The target is the regulator of nucleoside diphosphate kinase from an Ignavibacteriota bacterium.

Target sequence: MKKSIYITDFDMRRFKWLANNAAKFDELYKKNIYRLEKELEKALIVEPKEIPPSVITMYTTYKIKDLATDKENTYTLVFPFDADTGQNKISILTQIGVSSIGLSSGDVIEFEDASGKRKIEIVEIIYQPEREGLFYS

Starting minibinder sequence: SEEELEDLIDELMERFRKNPDDREQARLLQRLIDKVLVVEAEGANEELGEEIEEVEAEAEEFLASQ

Computed backbone of the complex, before any changes:
Amino acid sequence: MKKSIYITDFDMRRFKWLANNAAKFDELYKKNIYRLEKELEKALIVEPKEIPPSVITMYTTYKIKDLATDKENTYTLVFPFDADTGQNKISILTQIGVSSIGLSSGDVIEFEDASGKRKIEIVEIIYQPEREGLFYS
Amino acid sequence: SEEELEDLIDELMERFRKNPDDREQARLLQRLIDKVLVVEAEGANEELGEEIEEVEAEAEEFLASQ
């Protein structure tokens, strides 16, 4: 069975806002909004209370591993205005961000950058707002 | 009102472009966007109206302090 990705209905509203307001962002962000829309085509939409605790939602803190280098990084997935590399807050509108939303621990992301194809494993979900009862609707 | 929320969002977006490292501004911007989304989807109710008034007041105080 093809693996489903889960997205909360509130996060879907946030993503639709980004798409509807794309003109307010620069060209790079517009391209990543398109990529986000493509990832969301595979989504199962659930209410925040129903999201599995292992799923990356907005403002989830999670650990990844680059399978080519074994380097690990910990990120919190945020909206563009909250991005802060010094605090490991990555925007949903980055390649890693767009590829991470809706995935679970154990999943592997594949994407291509200037260096060629990369594979990134989702190692662990450290903090998920919905797991703690923090819903936004 | 929804128009007031959108006006505040537009103002905070412009300020964000000038100073993207301001965390209070970014937090307020995200909260305002979330409130617009809830109003558009569900319409207003008493609890949501109180939440909106709180965020609007906080955003107006922030902007006045600039």

All structures and changes in binding described here are computed predictions, not experimental observations.

## Trial 1: V38I

The starting design is the first template, the best design so far on which substitutions are made. Its Val38, in helix 2, rests against target Phe10. Is predicted binding lost with V38I?

Prediction: No, it is preserved. Ile38 keeps Phe10 and also reaches target Tyr136, but the added contact brings no clear benefit. The template is unchanged.

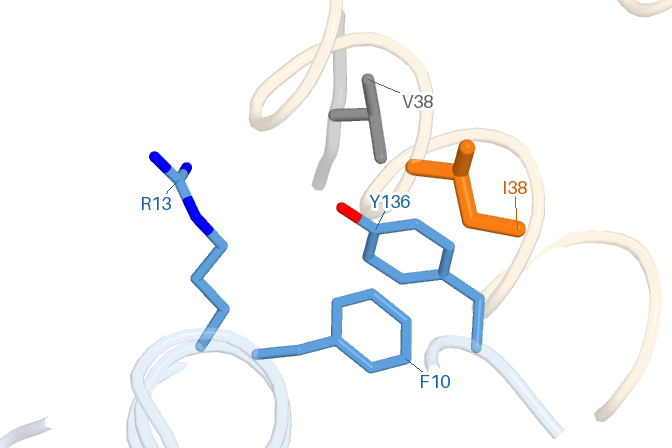
V38I beside target Phe10, Arg13 and Tyr136, with the old side chain gray, the new one orange and target residues blue. Throughout, dashed lines are the polar contacts of just the one model drawn; only those that persist from model to model count as bonds in the text.

## Trial 2: I9V/R23I

Binder Ile9, in helix 1, grazes target Trp17, while Arg23, in helix 2, forms a salt bridge with target Asp84. Would I9V/R23I hurt the binder's modelled grip?

Prediction: Yes, it would weaken binding. The variant cannot be placed reliably on the target. Shortening a hydrophobic side chain or removing a charge could each be responsible, and the pair does not separate them.

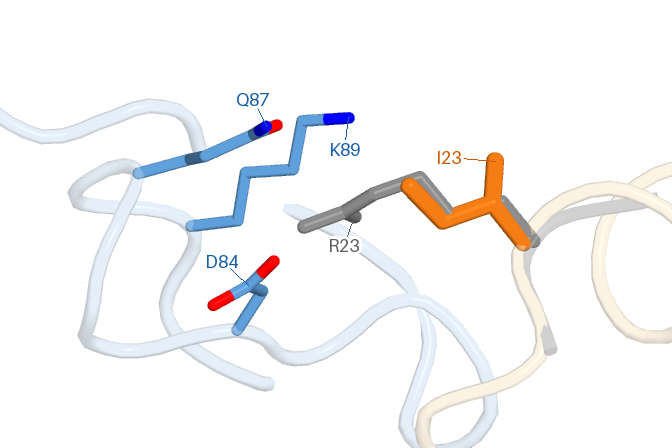
R23I, with the variant laid onto the template's pose, near target Asp84, Gln87 and Lys89.

## Trial 3: L37I

Leu37, in the binder's second helix, lies against target Arg13, Arg14 and Trp17. Is computed binding lower or higher after L37I?

Prediction: Neither; it is essentially the same. Ile37 holds those neighbors and adds target Phe10. Either isomer seems able to cover this patch of aromatic rings and arginine stems, and the template keeps leucine.

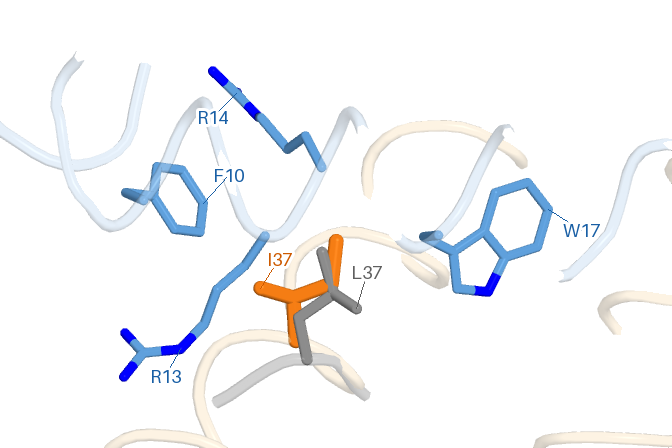
L37I among target Phe10, Arg13, Arg14 and Trp17.

## Trial 4: I33L

Binder Ile33, in helix 2, touches the rings of target Trp17 and Phe81. Is I33L expected to make the binder bind better?

Prediction: No, it binds worse. No dependable bound structure emerges, so contacts cannot explain the loss. Leucine matches isoleucine in size, which suggests that the position of the branch matters in this template.

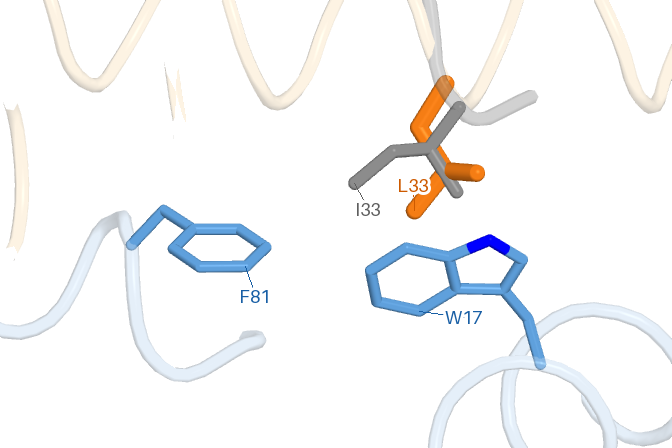
I33L next to target Trp17 and Phe81.

## Trial 5: L37D

L37D puts a negative charge where binder Leu37 meets target Arg13, Arg14 and Trp17. Is modelled binding lost?

Prediction: Yes, it declines sharply, and the binder's placement becomes uncertain. The arginines might look like partners for an acid, but leucine probably uses their hydrocarbon stems. A short aspartate would give up that packing and be costly to shield from water.

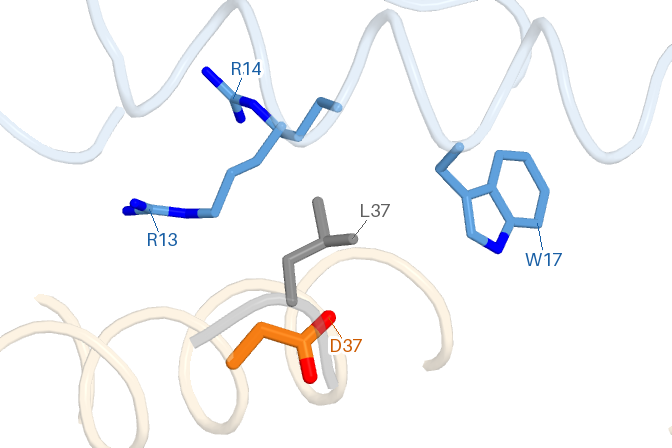
L37D facing target Arg13, Arg14 and Trp17.

## Trial 6: F16Y

Phe16, in the binder's first helix, leans on target Phe81, and F16Y adds a hydroxyl to its ring. Would this hurt the predicted grip?

Prediction: No, it would improve it greatly, and the variant becomes the template. Tyr16 still meets Phe81. Elsewhere, binder Arg17 settles against target Lys24, binder Glu40 forms a salt bridge with target Arg13, and binder Ala41 reaches target Phe10. Binder Asp34 loses its bridge to target Arg14, and binder Leu37 leaves target Trp17. The hydroxyl has no evident bonding partner, so the gain may come from a shift in how the helices sit.

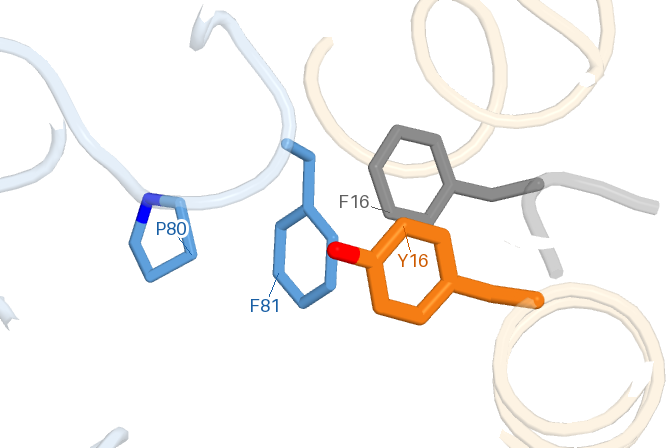
F16Y alongside target Pro80 and Phe81.

## Trial 7: I33L

In the Tyr16 template, binder Ile33 contacts target Trp17, Phe79 and Phe81. Is predicted binding lower or higher after I33L here?

Prediction: Much lower. Leu33 keeps Trp17 and Phe81 but loses Phe79. Binder Glu40 and Ala41 let go of target Arg13 and Phe10, respectively, while binder Asp34 regains target Arg14 and binder Val38 meets target Tyr136. The altered branching appears to undo part of the arrangement that came with Tyr16.

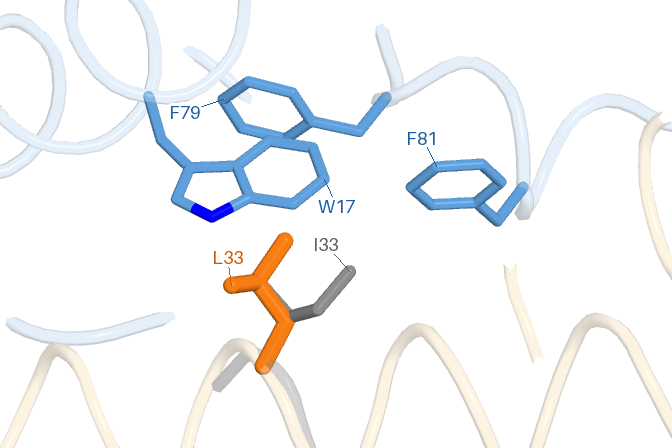
I33L amid target Trp17, Phe79 and Phe81.

## Trial 8: E14D

Binder Glu14, in helix 1, has no lasting contact with the target. Does E14D improve computed binding?

Prediction: No, binding stays about the same. Asp14 also lacks a steady partner, so shortening the side chain while keeping its charge probably changes little at the interface. Glu14 stays.

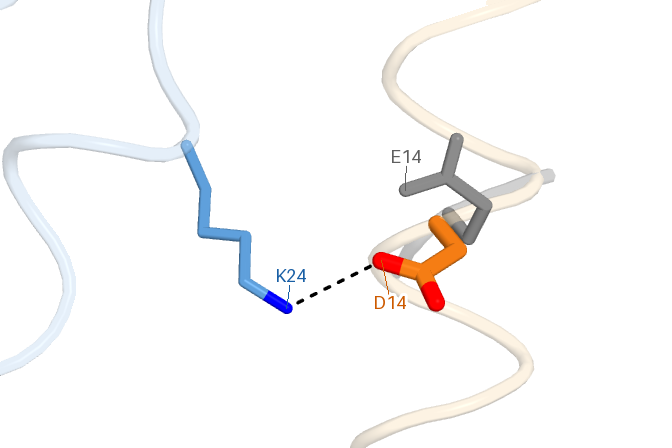
E14D shown with target Lys24.

## Trial 9: Q30I/E42F

Along the binder's second helix, Gln30 touches target Phe79, Phe81 and Asp82, and Glu42 lies against target Tyr136. Q30I/E42F makes both positions hydrophobic. Is predicted binding lost?

Prediction: Yes, it falls steeply, leaving no trustworthy bound arrangement. Both sites have polar groups among the rings, namely the Asp82 carboxylate and the Tyr136 hydroxyl, which may prefer polar neighbors. Either substitution, or both, could be at fault.

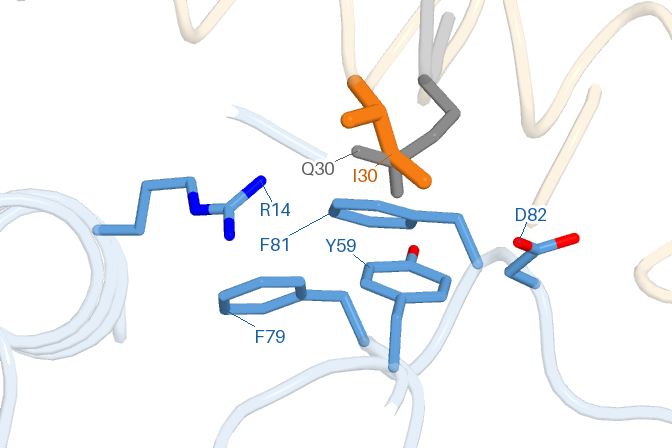
Q30I surrounded by target Arg14, Tyr59, Phe79, Phe81 and Asp82.

## Trial 10: I9T/Q30N

I9T/Q30N makes binder Ile9, which brushes target Trp17, more polar and shortens binder Gln30, which spans target Phe79, Phe81 and Asp82. Would the modelled grip suffer?

Prediction: Yes, binding would weaken. Thr9 makes no stable contact, and Asn30 retains only Phe81. Binder Leu37 recovers Trp17, but binder Glu40 loses its bridge to target Arg13. Asparagine may be too short for the site, although the change at position 9 could matter as much.

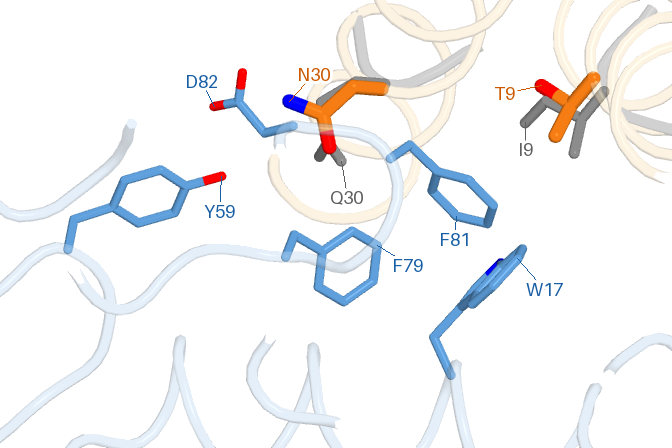
Q30N and I9T with target Trp17, Tyr59, Phe79, Phe81 and Asp82.

## Trial 11: A26V/L37H

In helix 2, binder Ala26 only skims target Phe81, and binder Leu37 now covers target Phe10, Arg13 and Arg14. Is expected binding lower or higher after A26V/L37H?

Prediction: Far lower, and the complex cannot be modelled with confidence. Together with L37D, this suggests that position 37 tolerates polar side chains poorly. Valine, which is less suited to helices than alanine, may also contribute.

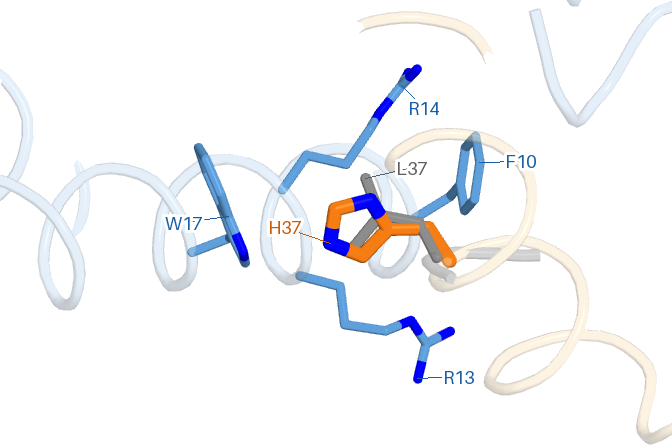
L37H against target Phe10, Arg13, Arg14 and Trp17.

## Trial 12: A26N/V38I

Binder Ala26 sits at the fringe of target Phe81, and binder Val38 touches target Phe10. Does enlarging both with A26N/V38I give better predicted binding?

Prediction: Yes, binding goes up, and both substitutions join Tyr16 in the template. Asn26 rests on Phe81, while Ile38 spans target Phe10 and Tyr136. Binder Tyr16 gains target Phe25, and binder Gln30 slips off Phe81. Fuller coverage of the rings may explain the gain. The neutral result for V38I alone hints at a role for Asn26, but it came from another template, so neither substitution earns sole credit.

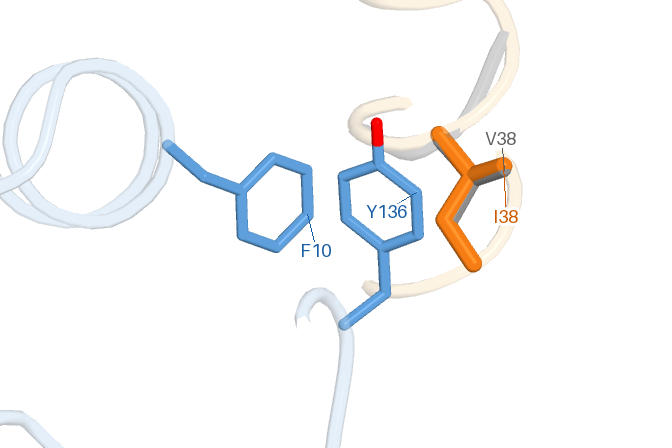
V38I near target Phe10 and Tyr136.

## Trial 13: I33L

With Asn26 and Ile38 in the template, binder Ile33 still meets target Trp17, Phe79 and Phe81. Is computed binding lost with I33L in this setting?

Prediction: No, it is preserved. Leu33 holds Trp17 and Phe79 and gives up Phe81, which binder Gln30 picks up. Neighboring side chains may now compensate for leucine's shape, so its cost seems to depend on the template. With nothing gained, Ile33 stays.

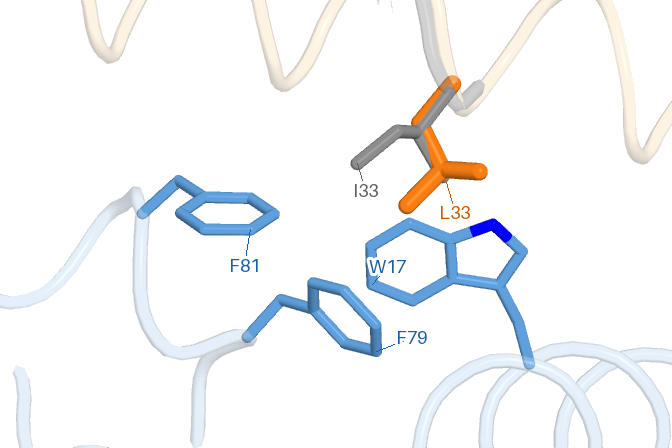
I33L beside target Trp17, Phe79 and Phe81.

## Trial 14: Y16L

Binder Tyr16 nestles against target Phe25 and Phe81. Would Y16L, which trades the ring for a smaller aliphatic group, hurt the predicted grip?

Prediction: Yes, it would weaken binding severely. Leu16 reaches only Phe81. Binder Met13, Arg17 and Gln30 lose their respective contacts with target Phe81, Lys24 and Asp82. New contacts do not make up for this: binder Asn26 hydrogen-bonds to the Phe81 backbone, binder Arg23 meets target Gln87, and Gln30 meets target Tyr59. Tyrosine probably helps seat the surrounding interface in a way that neither leucine nor phenylalanine matches.

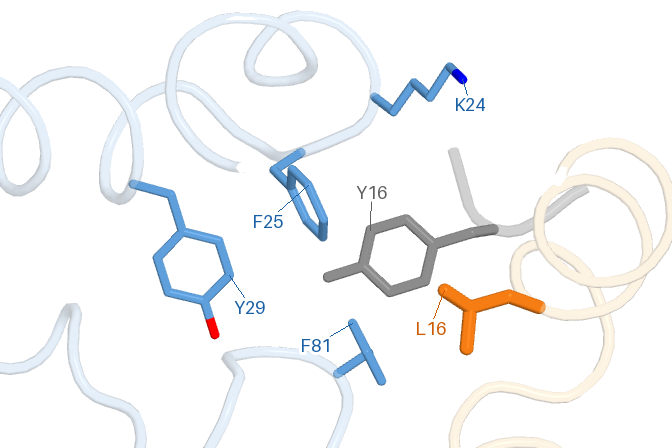
Y16L among target Lys24, Phe25, Tyr29 and Phe81.

## Trial 15: R23Q

Binder Arg23 forms a salt bridge with target Asp84, and R23Q removes its charge. Is modelled binding lower or higher?

Prediction: Neither; it is about the same, and the template stands. Gln23 has no persistent target contact. The bridge seems to be worth little, perhaps because water competes for both charges.

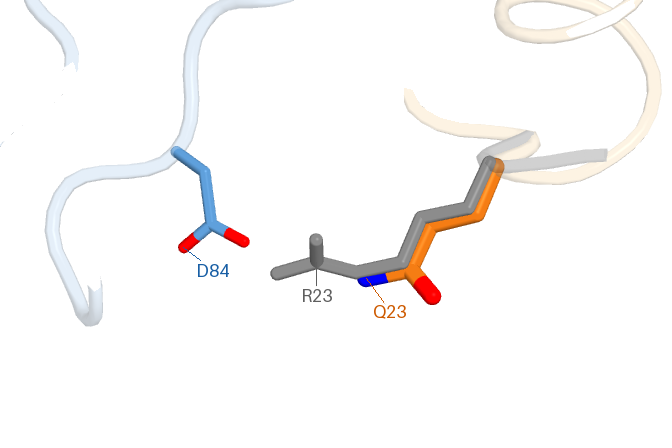
R23Q near target Asp84.

## Trial 16: R23V/E40K

R23V/E40K replaces binder Arg23, the partner of target Asp84, and reverses the charge of binder Glu40, a helix 2 residue now in only faint contact with target Arg13. Does predicted binding improve?

Prediction: No, it stays about level, and neither substitution is kept. Val23 finds no steady partner, and Lys40 only grazes Arg13. Both positions look peripheral. That casts suspicion on I9V in trial 2, although the template and the residue placed at position 23 differ.

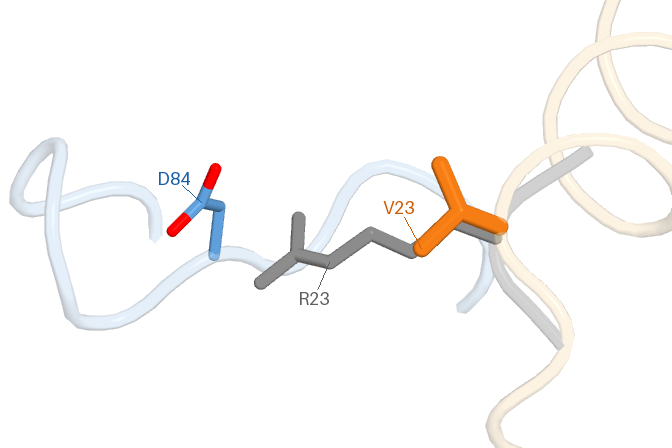
R23V shown with target Asp84.

## Trial 17: E14D

Binder Glu14 still has no consistent partner on the target. Would E14D hurt the computed grip of this template?

Prediction: No, binding should hold steady. This time Asp14 forms a salt bridge with target Lys24, but the attraction may be offset by the cost of displacing water and ordering the side chains. The template keeps Glu14.

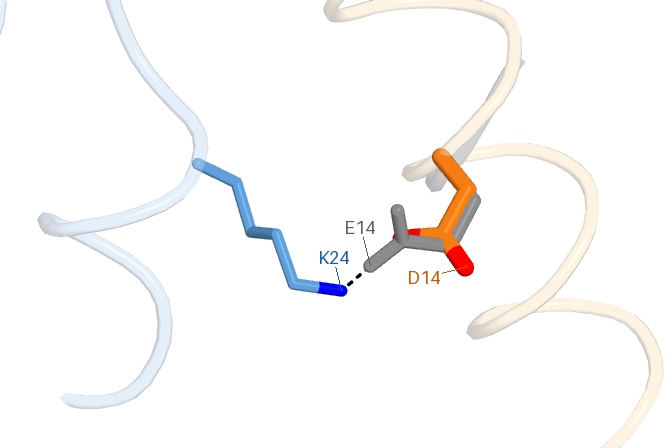
E14D next to target Lys24.

## Trial 18: I33Y

I33Y puts an aromatic ring where binder Ile33 contacts target Trp17, Phe79 and Phe81. Is predicted binding lower or higher?

Prediction: Lower. Tyr33 keeps Trp17 and Phe79 but exchanges Phe81 for target Arg14. Farther along the helix, binder Ile38 loses target Phe10 and Tyr136, and binder Ala41 loses target Arg13. The bulky ring probably pries that stretch away from the target.

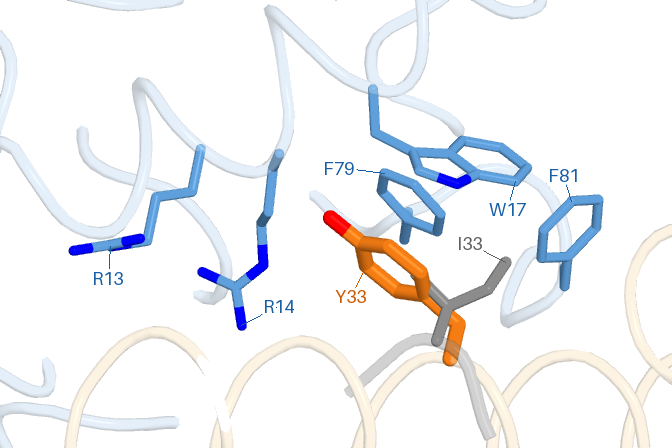
I33Y amid target Arg13, Arg14, Trp17, Phe79 and Phe81.

## What the target wants from a binder

The best design is the template from trial 12, F16Y/A26N/V38I. It is predicted to bind far better than the starting design, and its interface is modelled with confidence.

Final sequence: SEEELEDLIDELMERYRKNPDDREQNRLLQRLIDKVLIVEAEGANEELGEEIEEVEAEAEEFLASQ

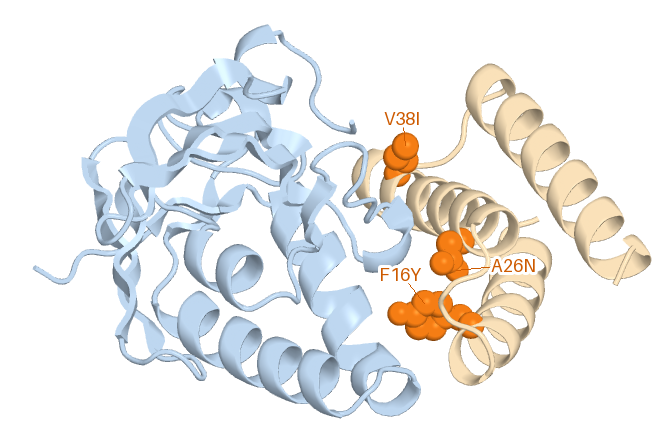
The final complex, with the target pale blue, the binder pale orange and the F16Y/A26N/V38I side chains as orange spheres.

The predictions favor a binder that fits closely over the target's aromatic residues. The clearest preference is for tyrosine at binder position 16, against target Phe25 and Phe81, where phenylalanine and leucine both fare much worse. Binder Met13, Asn26 and Leu29 also surround Phe81, though positions 13 and 29 are untested and Asn26 is tested only alongside Ile38.

Along helix 2, the predictions favor medium-sized aliphatic side chains. Isoleucine is the most dependable choice at position 33, against target Trp17, Phe79 and Phe81. Leucine or isoleucine suits position 37, over target Phe10, Arg13, Arg14 and Trp17, and isoleucine at 38 reaches target Phe10 and Tyr136. Binder Gln30, beside target Phe79 and Asp82, and binder Glu42, hydrogen-bonded to Tyr136, look worth keeping, as does binder Ile9, although that evidence comes only from paired substitutions.

The predictions argue against aspartate at 37, possibly histidine there too, and a bulky tyrosine at 33. Adding or removing salt bridges at binder positions 14 and 23 does little for predicted binding in the best design, so the fit around the target's rings should come first.